# Mutations of a helical minibinder against a cupin domain

A tryptophan on a loop was the most distinctive residue of this site on a cupin domain-containing protein from Hyphomicrobiales. Two helices of the 80-residue starting minibinder met around its ring. Structures and binding outcomes here were all computed predictions, never measurements.

Target sequence: MYPINYSKFAYYKIDNDDLDSVEPKPIDFLGGGLHRMVGVGIEEPCCQVVFEDFFPGHEYKWTTWVDQLDFVTSGKAEITFYQPPSLEEKRTVLVEAPCIYLIPRGTPLVWKVIGDEVFRHFSFDVPHPQFPSDLAKSVKAKRAAAK

Starting binder: MFITKRDLLKMEEYVSEKYGDEAAKKIAEKVSRFLILLALLDRYGKLTEELEEELFDVMDEAKEEVEKYNDLEDFKELFN

Structure prediction before any mutation:
């Protein structure tokens, strides 16, 4: 179980210049679209926050392994996702700033930024209290028993 | 052990700087896919047969990639 007791009070005053000043680059991890991000000085084992941009006309792919809460401050995107656990039902939603949405862990997403504005959000990783080392041990045991 | 997106990106950057871009892309792909399949299993209690087979394969592949580098000890604990 992760500690839920933070080491100290943490504060970030939202400043678009912090992100505006960063040179955008392709992000292969999300499918190669143009992207930029900064950390906001809130970095605890049980709560991490990034401030990031996705660019008009670009498409991105992401599947999270922690629950992810996004607060969108600018732009709009079409988000297509496959409903867990079967991943057979595809749905598409339009999200537009200002908004908040939650991505449950294991949900494959594809999103495309539409309109003329960058799609800007704060992304909050919400750590699961026990994962993944204990689960990996159980998978190894299941695999060994199947032999 | 808890691994965030930022932890994986930091590992990818480190591997890229020290061992090259090809090594970094490969290890990030395998580790992230392993973590994704674990998350599905944890949240929903089961996987389809296809995803379960992939989980077994990618567990071996991710372990192999992480074990190539002596200085990724934190990530090696994932496979203990």
């Amino acid at each position: 179980m992760y500690p839920i007791n933070y080491s100290k009070f943490a504060y970030y005053k939202i400043d678009n210049d912090d992100l505006d000043s960063v040179e955008p680059k392709p992000i292969d991890f999300l499918g190669g679209g143009l992207h930029r991000m900064v950390g906001v000085g809130i970095e605890e084992p049980c709560c991490q926050v990034v401030f990031e941009d996705f660019f008009p006309g670009h498409e991105y792919k992401w599947t999270t392994w922690v629950d992810q809460l996004d607060f969108v401050t600018s732009g709009k995107a079409e988000i297509t996702f496959y409903q867990p656990p079967s991943l057979e039902e595809k749905r598409t939603v339009l999200v537009e700033a200002p908004c908040i949405y939650l991505i449950p862990r294991g949900t494959p997403l594809v999103w495309k930024v539409i309109g003329d504005e960058v799609f800007r959000h704060f992304s909050f990783d919400v750590p699961h209290p026990q994962f993944p080392s204990d689960l990996a041990k159980s998978v190894k045991a299941k695999r060994a028993a199947a032999k | 052990m808890f691994i965030t997106k930022r932890d994986l990106l930091k590992m990818e950057e480190y591997v890229s700087e020290k061992y090259g871009d090809e090594a970094a892309k490969k290890i990030a792909e395998k580790v992230s896919r392993f973590l994704i399949l674990l998350a599905l299993l944890d949240r929903y209690g089961k996987l389809t047969e296809e995803l379960e087979e992939e989980l077994f394969d990618v567990m071996d592949e991710a372990k192999e990639e992480v074990e190539k580098y002596n200085d990724l000890e934190d990530f090696k604990e994932l496979f203990n």

Each mutant was made from, and compared with, the best design so far, called the parent.

## D21R

D21R left predicted binding about unchanged, and the parent was kept. Binder Asp21, in helix 2, had no steady target contact, and the mutant could not be placed reliably enough to describe the arginine's.

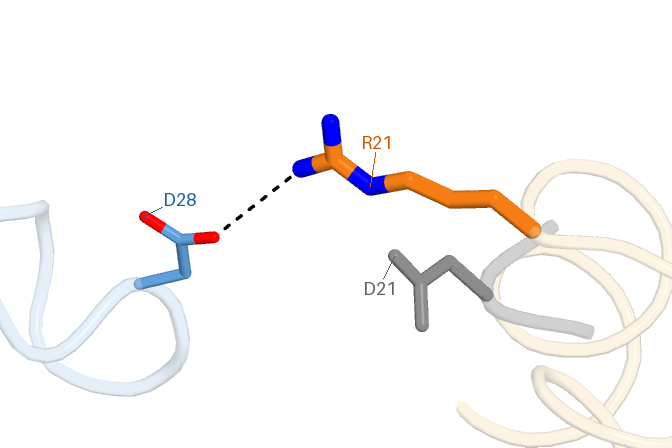
D21R near target Asp28, with the old side chain gray, the new one orange and target residues blue. Throughout, dashed lines are the polar contacts of just the one model drawn; a bond that most other predictions lack is treated as absent in the text.

## K25S and R43F

K25S with R43F was predicted to weaken binding and was dropped. In helix 2, binder Lys25 had formed a salt bridge with target Asp28, and binder Arg43 had rested on target Arg105 despite their like charges. An uncertain pose left the cause unresolved.

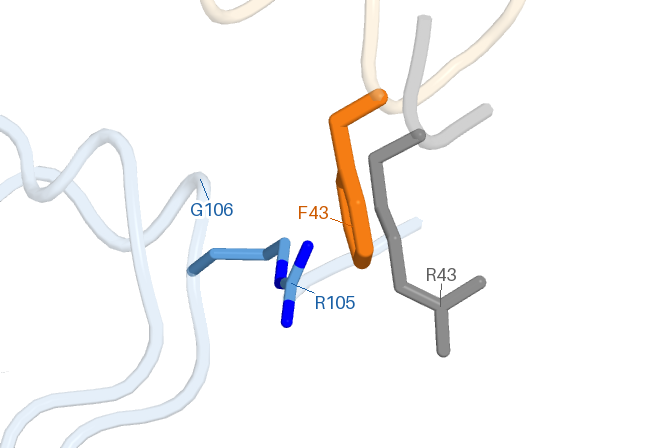
R43F with target Arg105 and Gly106.

## D7H and L35S

D7H with L35S gave a poorer predicted binder, which was discarded. Binder Asp7 had only grazed target Gln48, whereas Leu35 had packed against target Trp65, the loop tryptophan, and Pro132. No dependable pose emerged, but a small polar serine would plausibly cover those rings poorly.

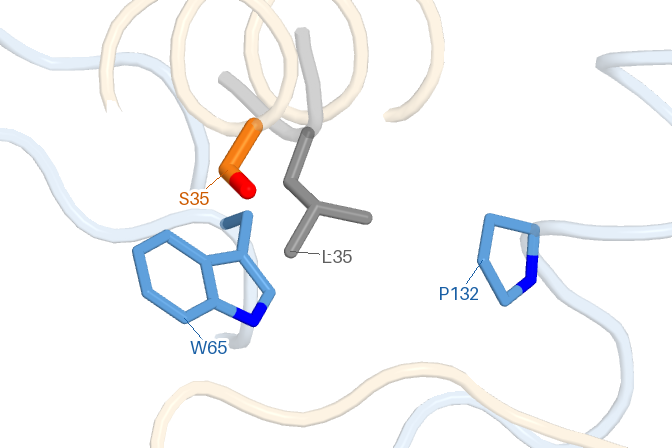
L35S, laid onto the parent's pose, with target Trp65 and Pro132.

## L35R and F56H

The predicted effect of L35R with F56H was negative, so the parent stayed. Binder Phe56, in helix 3, had packed against target Val139 and Arg143. The pose was unreliable, though both replacements of Leu35 were consistent with a preference for a nonpolar side chain there.

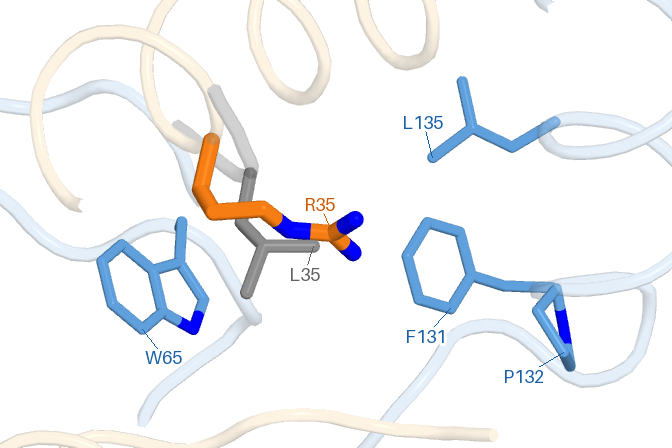
L35R with target Trp65, Phe131, Pro132 and Leu135.

## E12Y and A23S

E12Y with A23S was predicted to strengthen binding greatly, and this mutant became the parent. In helix 1, binder Glu12 had merely brushed target Phe29; tyrosine packed against both Phe29 and Ile27. Position 23 made no steady contact before or after. An aromatic ring covering a hydrophobic patch was the likelier explanation, although neither mutation was tried alone.

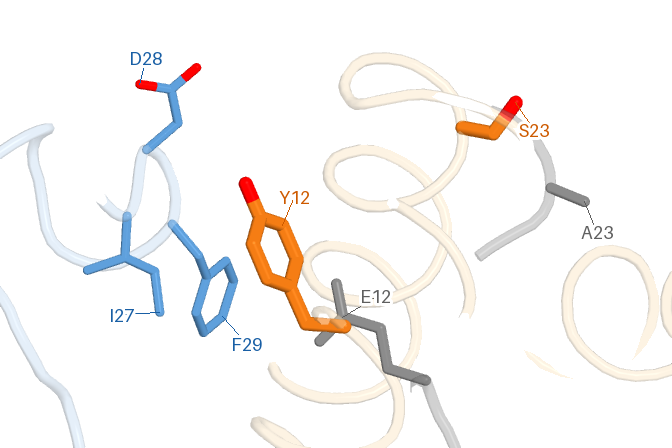
E12Y and A23S with target Ile27, Asp28 and Phe29.

## A39G

With A39G the modelled interaction got stronger, and the mutation was carried forward. Binder Ala39 had packed against target Trp65 and Arg105. Glycine instead made a backbone hydrogen bond to Arg105, while binder Ile36 gained contact with Trp65. Removing the methyl group probably let helix 2 settle closer.

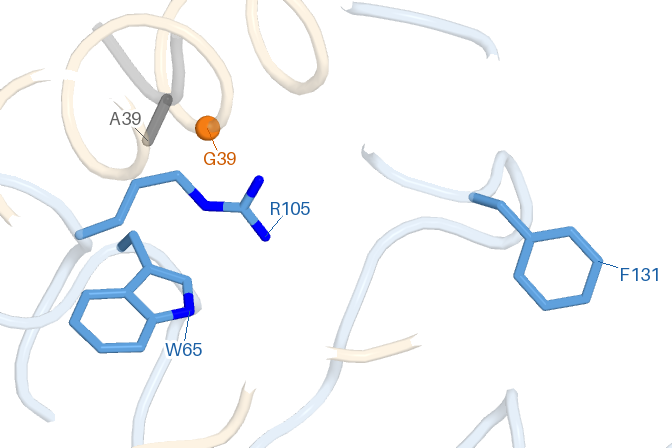
A39G with target Trp65, Arg105 and Phe131.

## I36Y

I36Y was a poorer predicted binder and was not kept. Binder Ile36 had touched target Thr63 and Trp65. Tyrosine retained Thr63 and reached target Gly106 and Pro108, but left Trp65. The compact branched chain apparently suited the tryptophan better.

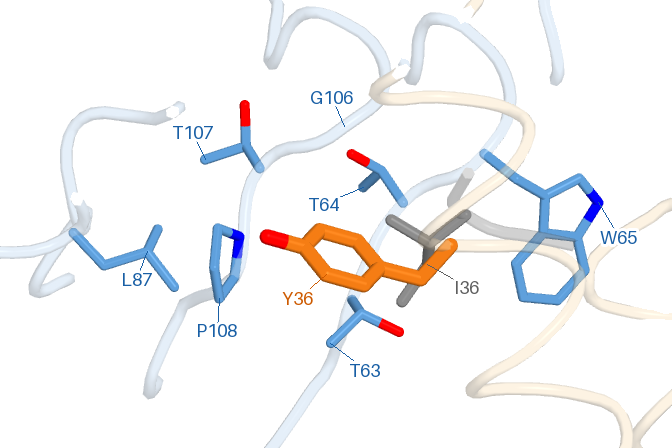
I36Y with target Thr63, Trp65, Gly106 and Pro108.

## D21R and R43A

D21R with R43A weakened the modelled interaction and was set aside. Binder Arg21 turned a like-charge approach to target Asp28 into a salt bridge, and Ala43 still touched target Arg105. Since D21R had been neutral in an earlier parent, suspicion fell on the shortened side chain at 43, though the contacts showed no clear reason.

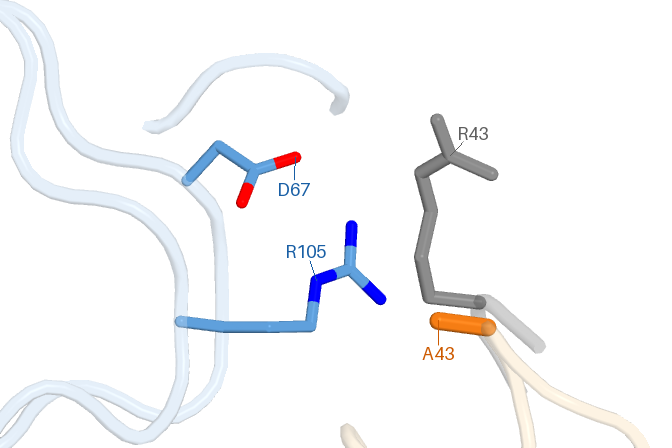
R43A with target Asp67 and Arg105.

## F2E and R43E

F2E with R43E was predicted to weaken binding sharply and was rejected. Binder Phe2, in the N-terminal loop, had packed against target Pro45, Gln48, Pro127 and Phe131; glutamate made only glancing contacts. Binder Glu43 stayed on target Arg105 but lay near the negative target Asp67. Lost packing and repulsion may both have contributed.

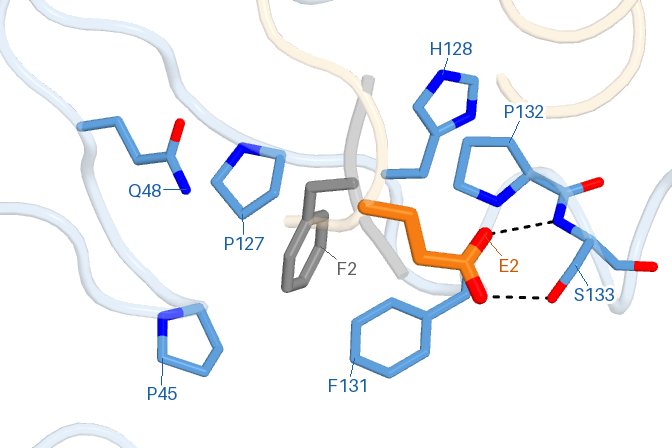
F2E with target Pro45, Gln48, Pro127 and Phe131.

## T4A and K5M

T4A with K5M made the modelled interaction much weaker, and the parent stood. Binder Ala4 gave up the threonine's packing against target Gln48. Binder Met5 kept the lysine's contact with target Trp62 and reached Phe29, but could not keep its salt bridge to target Glu52. That acid may have been left without a partner.

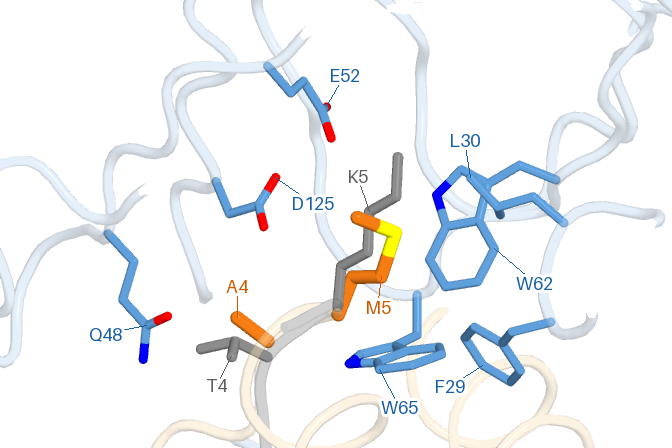
K5M and T4A with target Phe29, Gln48, Glu52 and Trp62.

## R6Y and R43K

R6Y with R43K had a roughly neutral predicted effect and was not adopted. Binder Tyr6 lay on target Met37, Gly39 and Val50, as arginine had, and added Val38, but lost the salt bridge to target Glu43. Binder Lys43 gained one with target Asp67. The changes may have offset each other.

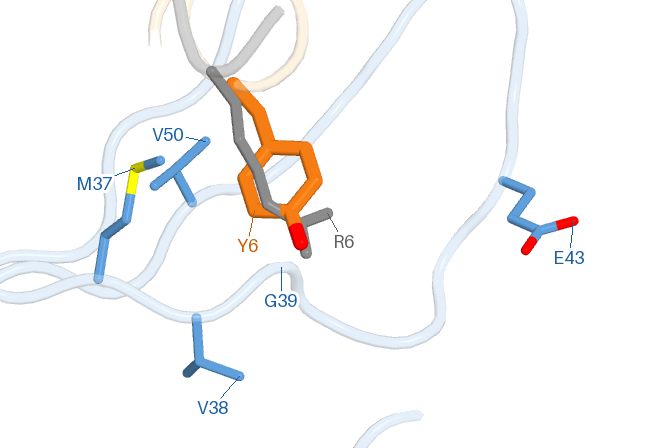
R6Y with target Met37, Val38, Gly39, Glu43 and Val50.

## A28L and G39S

A28L with G39S gave a far poorer predicted binder, which was dropped. Binder Ala28 had sat against target Phe29, and binder Gly39 against target Arg105. The pose was uncertain, but crowding was plausible at both positions and fitted glycine's earlier advantage over alanine.

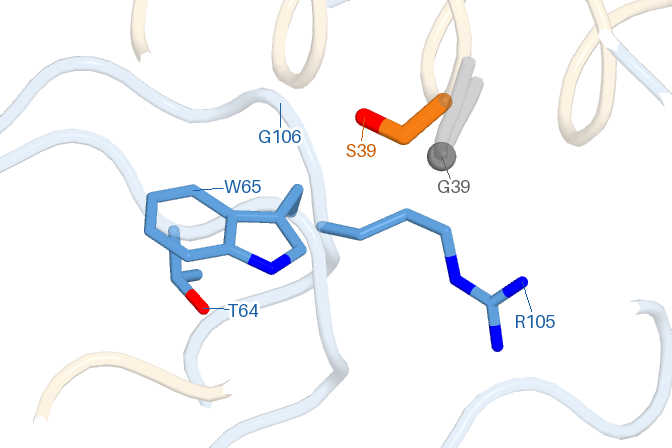
G39S with target Thr64, Trp65, Arg105 and Gly106.

## S32F and N80Q

The predicted effect of S32F with N80Q was strongly negative, and neither was kept. Binder Ser32 had lightly touched target Phe29 and Trp65, and the terminal Asn80 had skimmed target Lys137 and Lys140. No reliable pose was found; phenylalanine may have been too large for the gap between the rings.

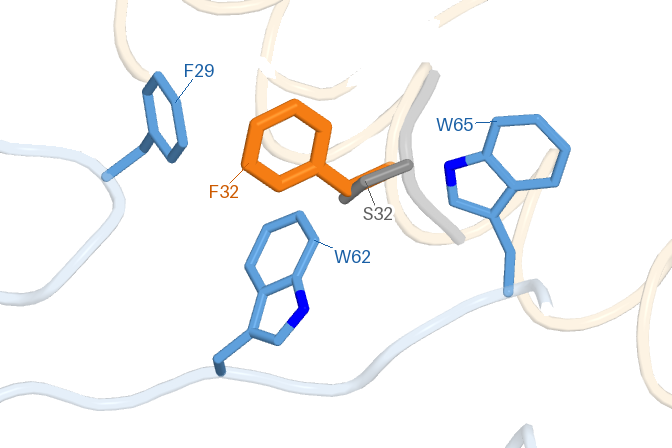
S32F with target Phe29, Trp62 and Trp65.

## S32E and M59A

S32E with M59A was predicted to weaken binding greatly and was discarded. Binder Glu32 pressed a charged side chain against target Phe29, while Ala59 lost the methionine's packing on target Val139 and Lys140. Both replacements of Ser32 were larger, suggesting limited room, though neither was isolated.

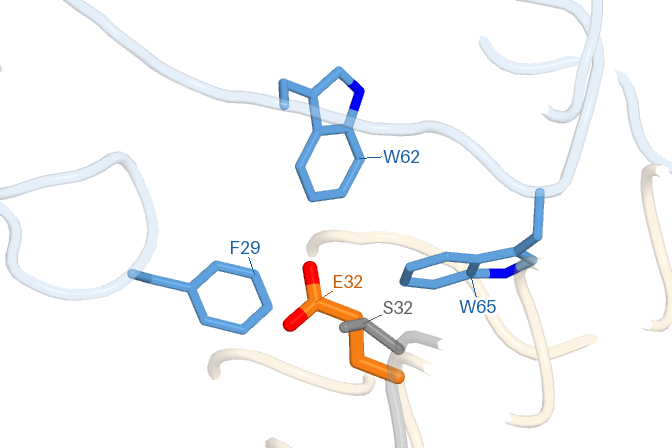
S32E with target Phe29, Trp62 and Trp65.

## L55M and F56P

With L55M and F56P the modelled interaction got weaker, so the parent remained. Both binder positions lost their hold on target Val139, and position 56 also left Arg143. Proline lacks a backbone NH and may have distorted helix 3.

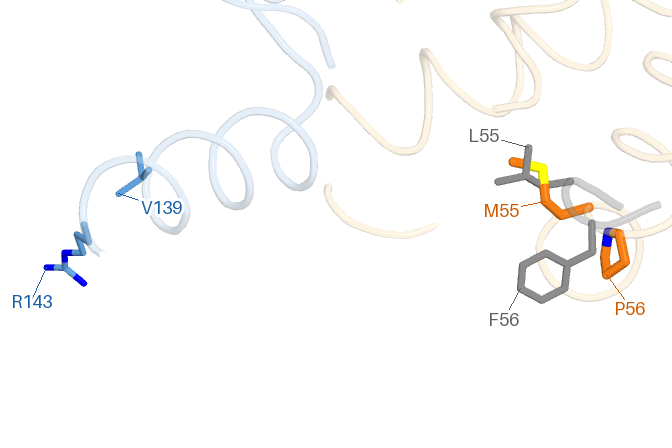
F56P and L55M with target Val139 and Arg143.

## L9G and E52M

L9G with E52M was a poorer predicted binder and was set aside. Binder Gly9 lost the leucine's packing against target Leu30, and binder Met52 lost the glutamate's salt bridge to target Lys142. Either loss could have mattered, as could glycine's tendency to loosen a helix.

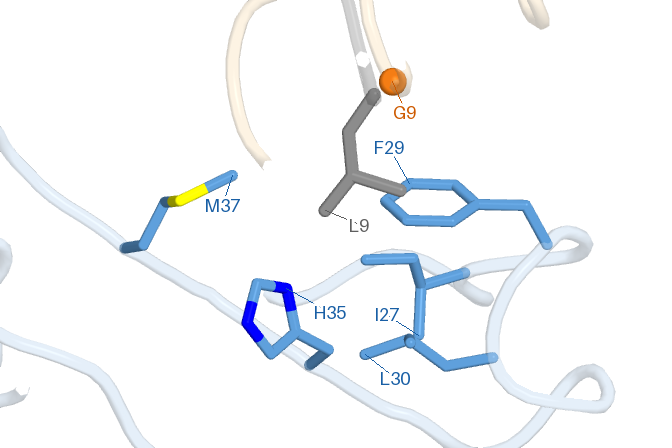
L9G with target Ile27, Phe29, Leu30 and Met37.

## Y12S and E13D

Y12S with E13D had a large negative predicted effect and was rejected. Binder Ser12 no longer reached target Ile27 or Phe29. Binder Asp13, shorter than glutamate, lost both Ile27 and a salt bridge to target Lys25. The result supported the inferred value of a ring at position 12.

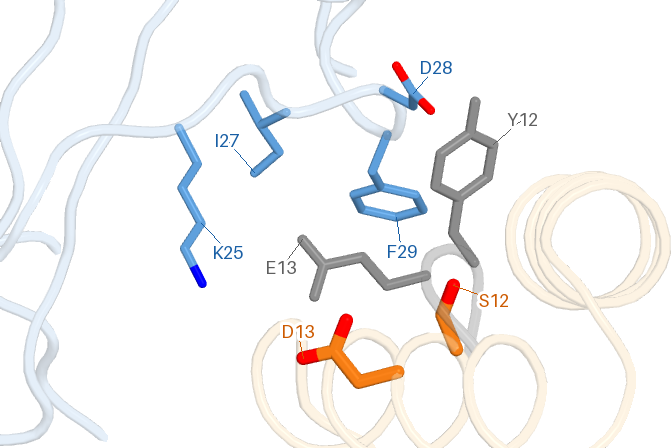
Y12S and E13D with target Lys25, Ile27 and Phe29.

## M1L and F34Q

M1L with F34Q made the modelled interaction far weaker and was not retained. Binder Met1 had been only marginally engaged, whereas Phe34 had packed against target Ala136. Neither replacement held a steady contact, and losing the hydrophobic ring seemed the likelier cause.

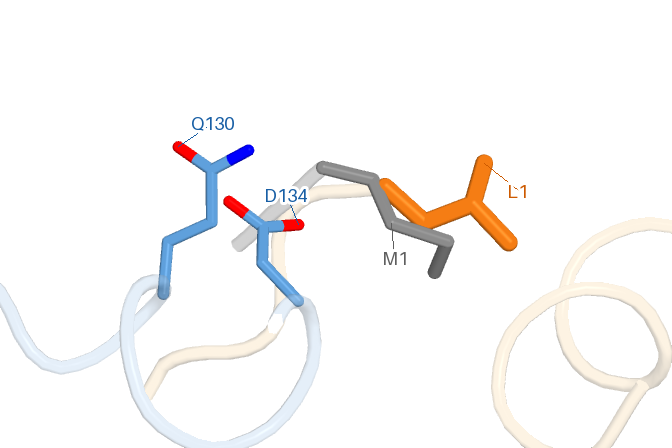
M1L, with the parent laid onto the mutant's pose, near target Gln130 and Asp134.

## T4S and F56Y

T4S with F56Y was predicted to strengthen binding, and both were carried forward. Binder Ser4 packed against target Gln48 and hydrogen-bonded to it, although threonine had made that bond in several other models. Binder Tyr56 kept the packing on target Val139 and Arg143 but lost a backbone hydrogen bond. Nearby, binder Leu38 and Leu41 gained target Phe131 and Leu135, respectively. The contacts did not single out either mutation.

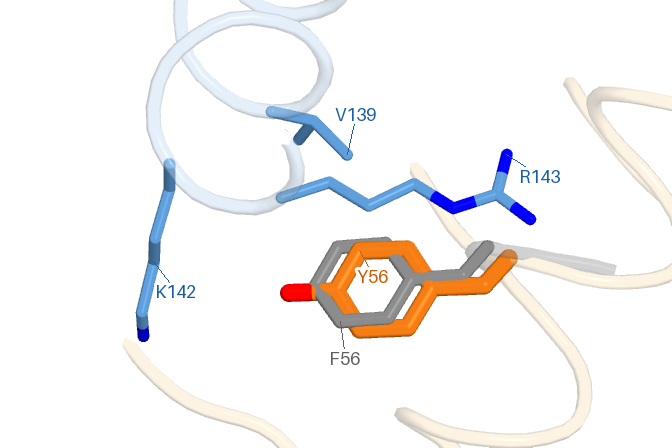
F56Y with target Val139, Lys142 and Arg143.

## The resulting design

The best design carried T4S, E12Y, A23S, A39G and F56Y. It had a confidently modelled interface and was a far better predicted binder than the start.

Final binder: MFISKRDLLKMYEYVSEKYGDESAKKIAEKVSRFLILLGLLDRYGKLTEELEEELYDVMDEAKEEVEKYNDLEDFKELFN

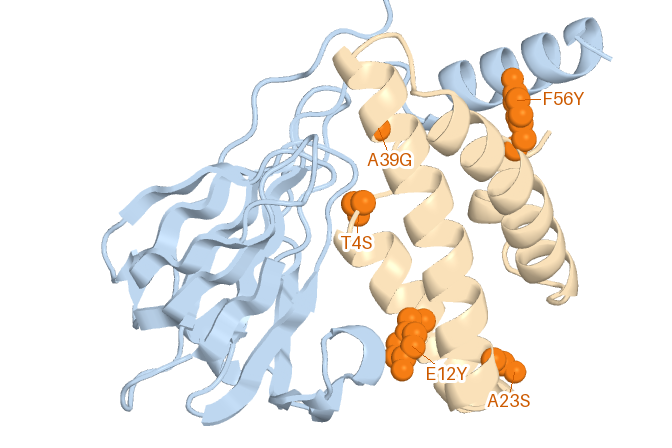
The final complex, with the target pale blue, the binder pale orange and the mutated side chains as orange spheres.

## What the target wanted from a binder

The predictions favored nonpolar cover for the target's hydrophobic surfaces, although paired mutations left most individual preferences inferred. Binder Tyr12 and Leu9 covered the patch around target Ile27, Phe29 and Leu30, while Leu35 and Ile36 flanked target Trp65. Binder Phe2 lay against target Pro127, Phe34 against Ala136, and Leu55, an aromatic residue at 56 and Met59 against Val139.

Close approaches favored small binder residues: glycine at 39, and probably alanine at 28 and serine at 32. Among polar contacts, the models favored a hydroxyl at binder position 4 for target Gln48, binder Lys5 for target Glu52, binder Glu52 for target Lys142, and a long basic side chain at binder position 43, near target Asp67.

The changes to avoid, by these predictions, were polar replacements at binder positions 2, 12, 34 and 35, added bulk at 32, 36 or 39, an acid at 43, and proline in helix 3.